# Designing a minibinder for the nitrite reductase small subunit

The target is the nitrite reductase [NAD(P)H] small subunit from the Terrabacteria group.

Target sequence: MTTLELSLSPESPESPGSWLAVCEEARLTPGRGVAALLPDGRQAAVFRDRAGRTYAIDNRDPFTGAQVLSRGLVGSADGRPFVASPLLKQRFDLETGRCLDDDEVAVTVFPVRVA

Starting binder: EYTLRDADGNEWTGELLFYDPYYYEDYDDPDEYYVAAYRYTRDGVTVFVAILKSGDALLWDADGNLTVRIDGTTFTFDDADYDEDDRSYRARNQ

The two are predicted to dock like this:
């Protein structure tokens, strides 16, 4: 059984105990996210792209406050993978968390690994 | 036209967030394309609904057991429609 883990401490991902199991790898279909509830009350949206890379971002759409990004539509622009919010279609870069449609907005990116 | 009826029988008035029936080839999965989304607010509580190109509806930030009517189409959500991977409810167009 293979599990995806993420870190709540992106500054210190090597810290013992900072990695949290969030879902089984088998639940990730390329292009479709999974939402995971975190111990601090946030939700993470976890994705796998067609190349097999994994990403984790905050599930909260900052334009609406809704926990919906895991259901967003995955795509790419100029080689950059993104997810588009289901509610307003703003696109968030899966590597950096920055909104491609509003450069003053970003979401948290969590380091992610397969354990 | 954008009404929601909750389990207690209250009706909420919604607002359209977007309507865009266009299909873009930039997205990886065109069957999961969203054509519309709505926000419903009552007494400080907010519920969101989105409509897929397939006609299915998704519901977030609610406990289920409610009915949404959009342009003559009715979607009914109950506890069996909840998807733990998405943390949302999903209903087919009836």

Every structure and binding outcome here is computed, not measured.

## D85T

The binder's loop residue D85 forms a salt bridge with target R27 and a backbone hydrogen bond with target A35. What happens when threonine replaces it?

Prediction: The mutation is predicted to be harmless, and the starting design remains the baseline. T85 loses the salt bridge but keeps the backbone bond and packs against target V34. The charge appears dispensable, at least with this compensation.

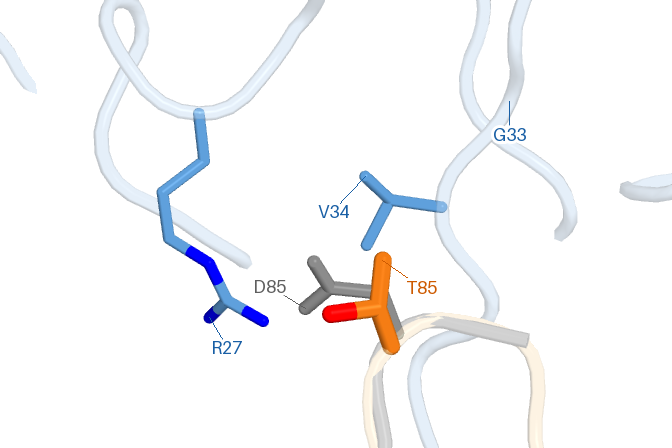
D85T near target R27, G33 and V34, with the old side chain gray, the new one orange and target residues blue. Only one of the repeated predictions is pictured each time, with dashes for its possible hydrogen bonds; some don't hold up in repeat predictions, and the text doesn't count them.

## D29F+F48V

Binder loop residue D29 grazes target R50, L73 and V74, while strand residue F48 rests on target T64, A66 and L87. How does this pair of mutations fare?

Prediction: The mutant ranks far lower. The binder shifts, F29 finds no steady partner, and V48 reaches only target A66. Binder D28 also loses target V74. Valine may be too small to replace the ring, though either mutation could be responsible.

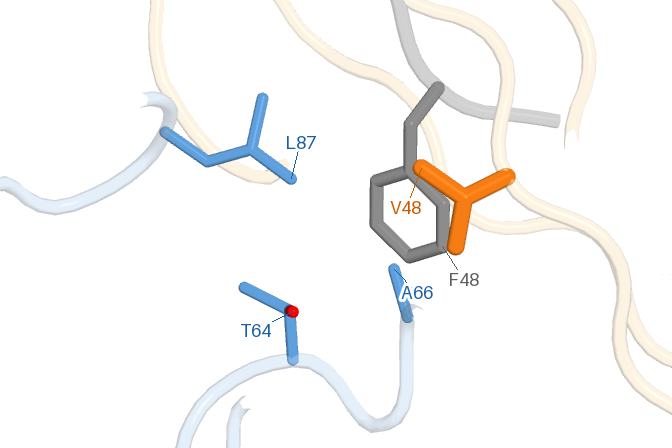
F48V beside target T64, A66 and L87.

## K53V

Binder K53 lies in a loop with no lasting target contact. Does a valine here matter?

Prediction: K53V is predicted to boost binding and joins the baseline. V53 makes no steady contact either, so the contacts do not explain the gain.

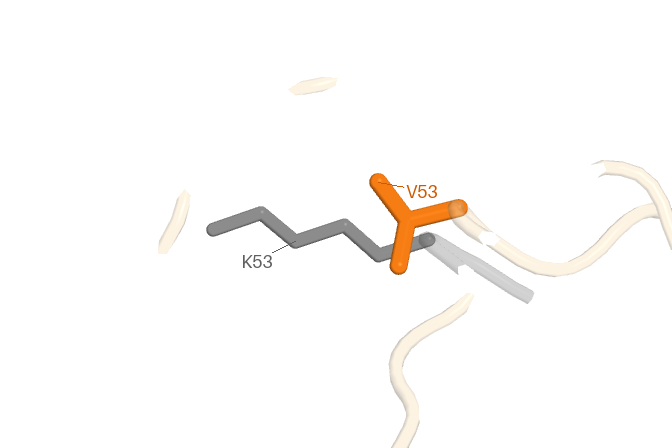
K53V, with no target residue close enough to draw.

## D26S+Y27P

In a binder loop, D26 pairs its backbone with target S76, packs on F82 and forms a salt bridge with R91. Binder Y27 lies against target L73, F82 and A84. What do serine and proline do here?

Prediction: Together they are expected to hurt badly. Neither new residue holds the target, and binder D20 loses its bonds to target K89. Removing a charge and a ring while constraining the backbone with proline probably undoes the loop's fit.

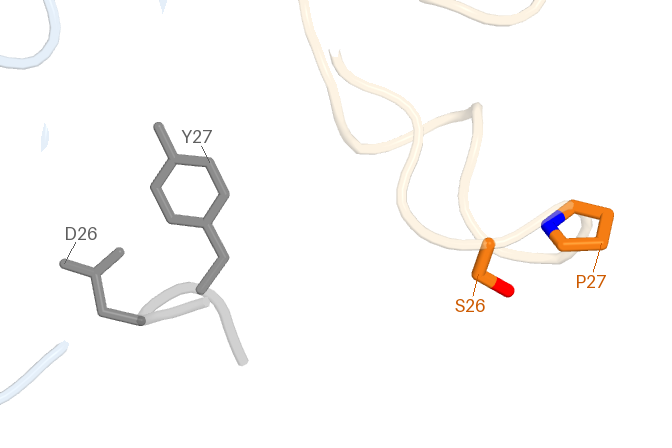
D26S+Y27P, with the old binder laid onto the new pose and no target residue near enough to show.

## F18R+W60F

Both positions lie on binder strands. F18 touches target L87, L88 and K89, and W60 touches target V68, R71, P86 and L87. What is the effect of an added charge and a smaller ring?

Prediction: The pair is predicted to strengthen binding, and both mutations enter the baseline alongside K53V. Both residues give up target L87 but keep their other partners, although R18 sits near the like charge of target K89. Binder D20 now packs on target K89, and binder D61 on target Q67. The smaller ring may let its neighbors settle closer, but the credit cannot be divided.

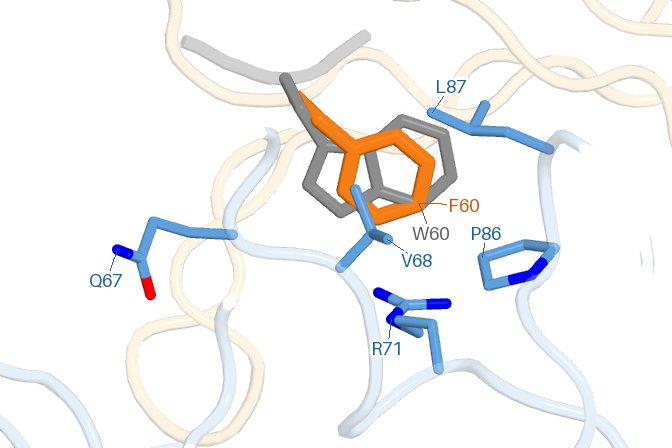
W60F among target Q67, V68, R71, P86 and L87.

## A37I

Binder A37, on a strand, packs against target L87. How does a larger hydrophobic side chain do?

Prediction: This mutation is predicted to diminish binding sharply. The pose changes, I37 meets target P86 instead, and binder R18 no longer packs on target L88. The site probably has room for a methyl group but not for branched isoleucine.

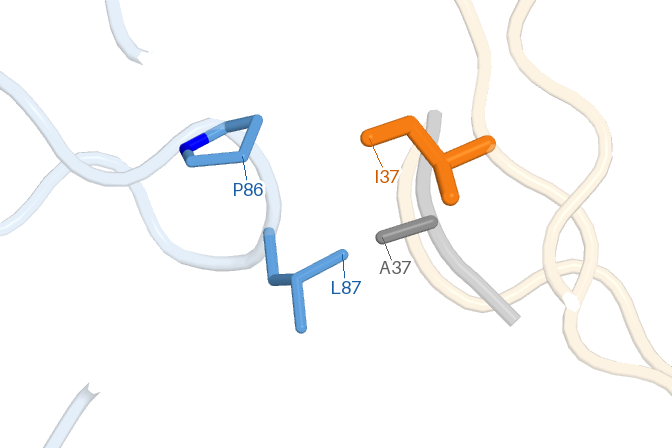
A37I next to target P86 and L87.

## F60Y+D86Y

Binder F60 contacts target V68, R71 and P86. Binder loop residue D86 forms salt bridges with target R32 and R71 and packs on the latter. What if both become tyrosine?

Prediction: The mutant ranks much lower. Y60 loses target P86. Y86 hydrogen-bonds to target R32 and packs on G33, S70 and R71, but the salt bridges are gone. Packing may be a poor substitute for charge between arginines, though the hydroxyl at binder position 60 could also contribute.

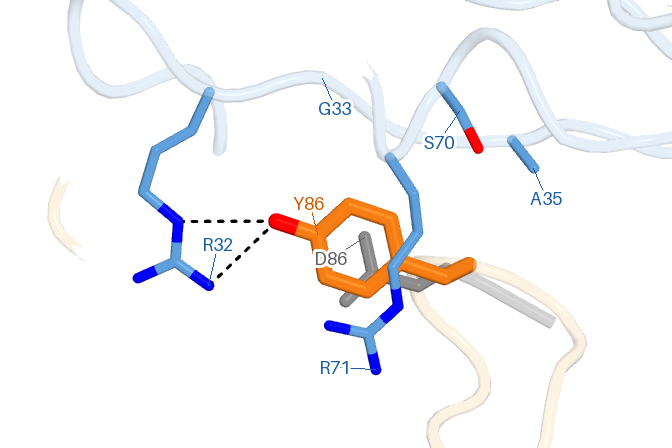
D86Y with target R32, G33, A35, S70 and R71.

## Y24R+F48G

Binder loop residue Y24 only brushes target K89, whereas binder F48 covers target T64, A66 and L87. What follows from exchanging these rings for arginine and glycine?

Prediction: The exchange is predicted to be very harmful. The binder cannot be placed reliably, so there are no new contacts to interpret. Glycine removes a packing surface and could destabilize the strand, but the arginine's share is unknown.

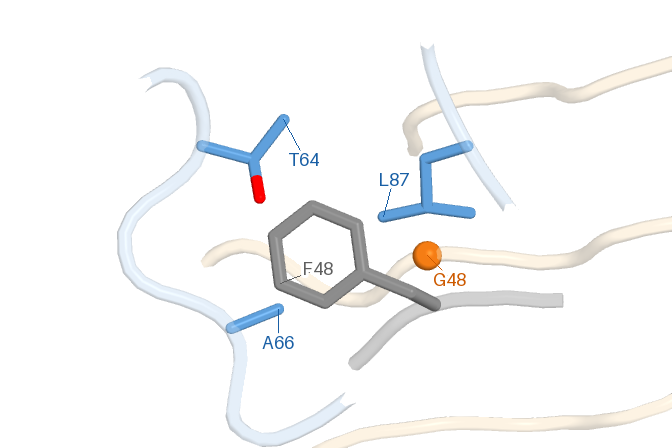
F48G with target T64, A66 and L87.

## D28V+R87W

Binder D28 engages target R50 through a salt bridge, a hydrogen bond and packing, and lies against target V74, backbone bonded to backbone. Binder R87 rests on target A35. How do hydrophobic replacements fare at these loop positions?

Prediction: They are expected to hurt considerably. In a shifted pose, V28 keeps the bond to target V74 and adds packing on P30 and G31, but cannot pair with R50's charge. W87 leaves target A35 and merely skims V22 and C23. Either loss may outweigh the added packing.

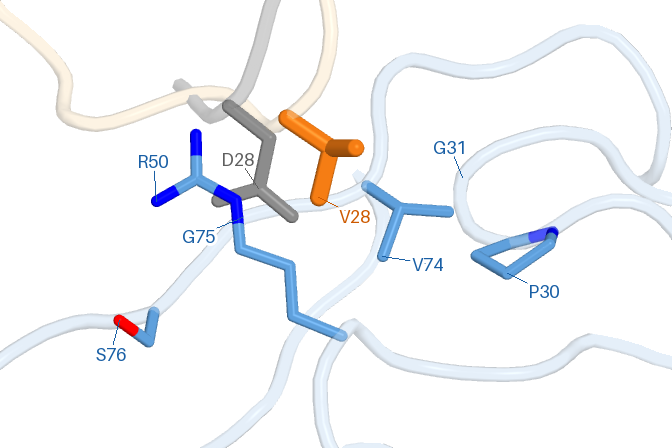
D28V amid target P30, G31, R50, V74, G75 and S76.

## V49A+D85E

Binder strand residue V49 has only glancing contact with target L87, and binder D85 bonds to target R27 and A35. What comes of shortening one and lengthening the other?

Prediction: The result ranks far below the baseline. A49 still grazes target L87, while E85 abandons both partners for a salt bridge with target R32. Binder D61 also loses target Q67. Since D85T managed without R27, the backbone bond to A35 looks the more important loss, although V49A might disturb the fold.

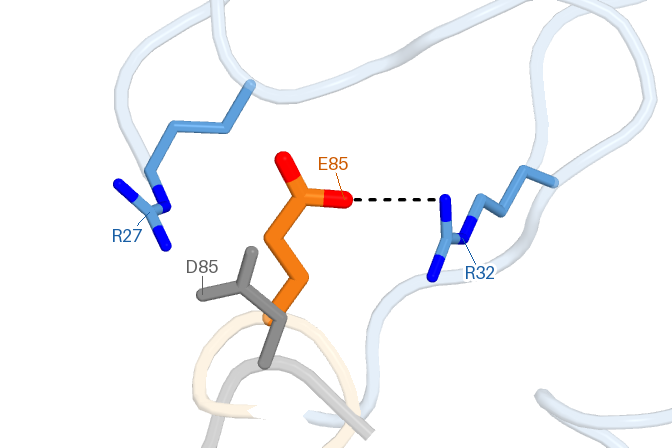
D85E near target R27 and R32, with the old binder laid onto the new pose.

## L58F

On a binder strand, L58 packs against target R71. Does an aromatic ring change anything?

Prediction: The mutant ranks about level with the baseline and is not carried forward. F58 packs on the same arginine, while binder D86 loses its salt bridge to target R32. Either hydrophobic side chain seems adequate here.

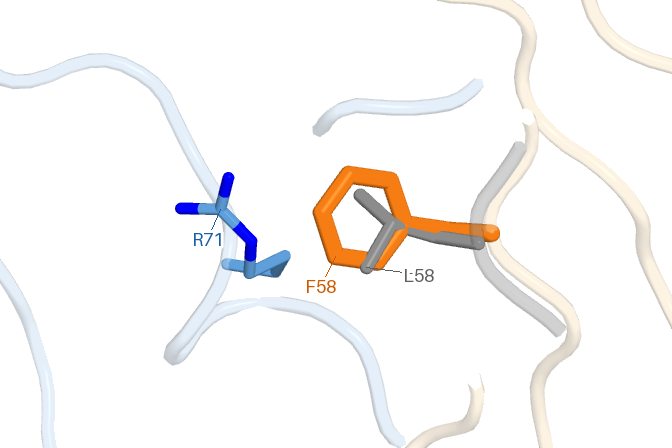
L58F beside target R71.

## Y34I+F48W

Binder loop residue Y34 packs on target R71, L73 and P86, hydrogen-bonds to R71's backbone, and uses its own backbone to bond with target K89. Binder F48 meets target T64, A66 and L87. What do isoleucine and tryptophan bring?

Prediction: The combination is predicted to weaken binding greatly. W48 retains the same partners, but I34 keeps only target P86, and binder D26 loses its salt bridge to target R91. Isoleucine's shorter reach and lack of a hydroxyl make it the likelier cause, though tryptophan's bulk may contribute.

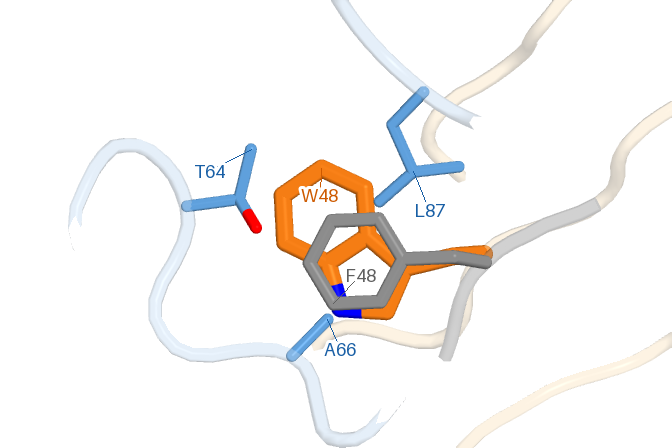
F48W against target T64, A66 and L87.

## D85N+R90V

Binder D85 holds target R27 and A35, while binder strand residue R90 sits near the like charge of target R71. What happens when both become neutral?

Prediction: This mutant ranks lower. V90 removes the like-charge pairing and barely reaches target A21 and L37, but N85 has no steady contact, and binder D61 lets go of target Q67. Losing the A35 backbone bond again offers a plausible, unproven explanation.

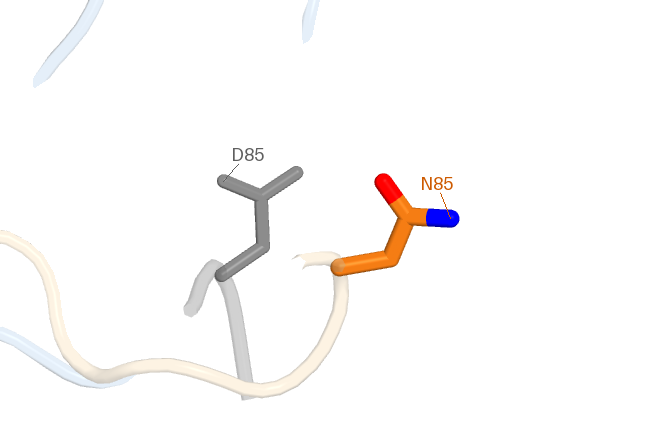
D85N, with the old binder laid onto the new pose and no target residue within drawing distance.

## D83Q

Binder loop residue D83 forms a salt bridge with target R32. How does neutral glutamine compare?

Prediction: Little change in binding is expected, and the baseline stays. Q83 has no steady partner, and the pose shifts. Binder D20 loses its hydrogen bond and packing with target K89, while binder R18 bonds to the backbones of target P86 and L87. The salt bridge seems expendable, perhaps because new contacts compensate.

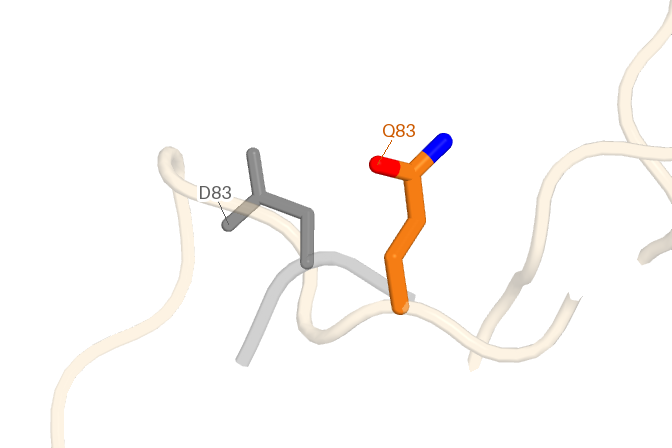
D83Q, with no target residue close enough to appear.

## Y34I+S88W

Binder Y34 spans target R71, L73, P86 and K89, and binder loop residue S88 lightly touches target R71. How does Y34I fare when paired with this tryptophan?

Prediction: Together the mutations are predicted to diminish binding substantially. W88 packs on target R71, but I34 again retains only target P86. The same loss in two different pairings points to the tyrosine's importance, although Y34I is never tested alone.

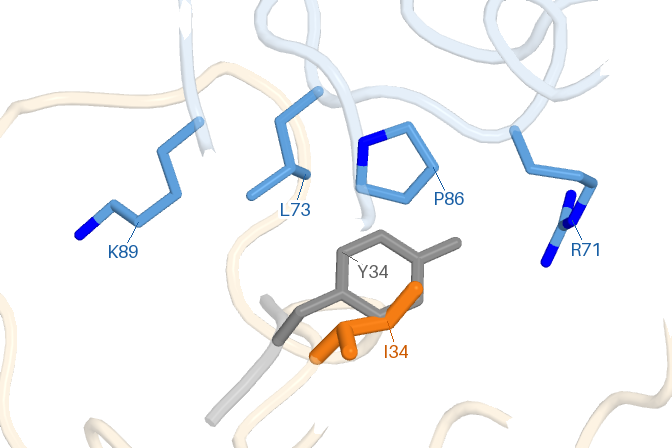
Y34I with target R71, L73, P86 and K89.

## Y33F+R87P

In the binder's loops, Y33 grazes target L73 and R87 packs on target A35. What results from removing a hydroxyl and introducing proline?

Prediction: These changes are predicted to be strongly harmful. F33 still grazes target L73, but P87 loses its contact. The binder moves, separating its L58, F60 and D61 from target R71, P86 and Q67, respectively. Proline may distort the loop, though its effect is not isolated.

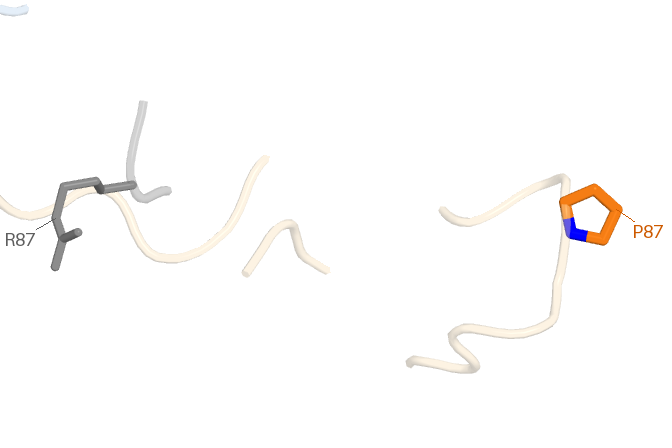
R87P, with the old binder laid onto the new pose and no target residue close enough to draw.

## The final design

The best design carries F18R+K53V+W60F. It ranks far higher than the starting binder, and its interface is predicted with confidence.

Final sequence: EYTLRDADGNEWTGELLRYDPYYYEDYDDPDEYYVAAYRYTRDGVTVFVAILVSGDALLFDADGNLTVRIDGTTFTFDDADYDEDDRSYRARNQ

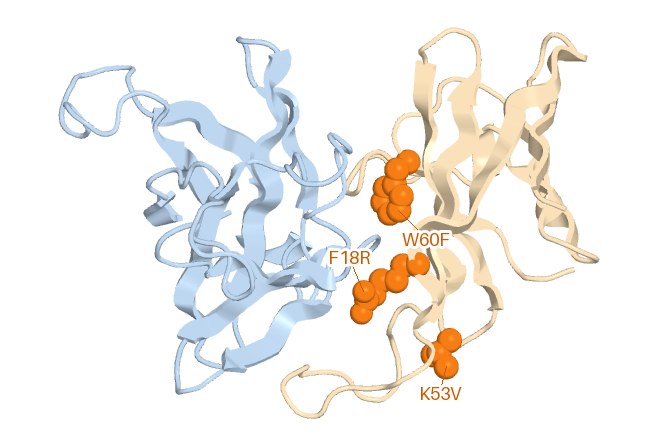
The final complex, with the target pale blue, the binder pale orange and side chains that differ from the start as orange spheres.

## What this target wants from a binder

The predictions favor aromatic binder residues on the target's nonpolar patches: Y27 on L73, F82 and A84; Y34 across R71, L73 and P86; F48 on T64, A66 and L87; and F60 on V68, R71 and P86. Binder position 37 favors small alanine against target L87, while position 58 accepts leucine or phenylalanine against target R71.

They also favor binder aspartates facing target arginines: D26 with R91, D28 with R50, and D86 with R71. Like the evidence for the rings, this comes from paired mutations. The charges of binder D83 and D85 each appear optional, but position 85 seems to need its backbone bond to target A35, which aspartate and threonine preserve. Binder V53 is favored without an evident contact, as is R18 in combination with F60.

The predictions argue against added bulk at binder position 37 and, less certainly, against shrinking the rings at 34 and 48, putting proline at 27 or 87, or trading the aspartates at 28 and 86 for packing alone.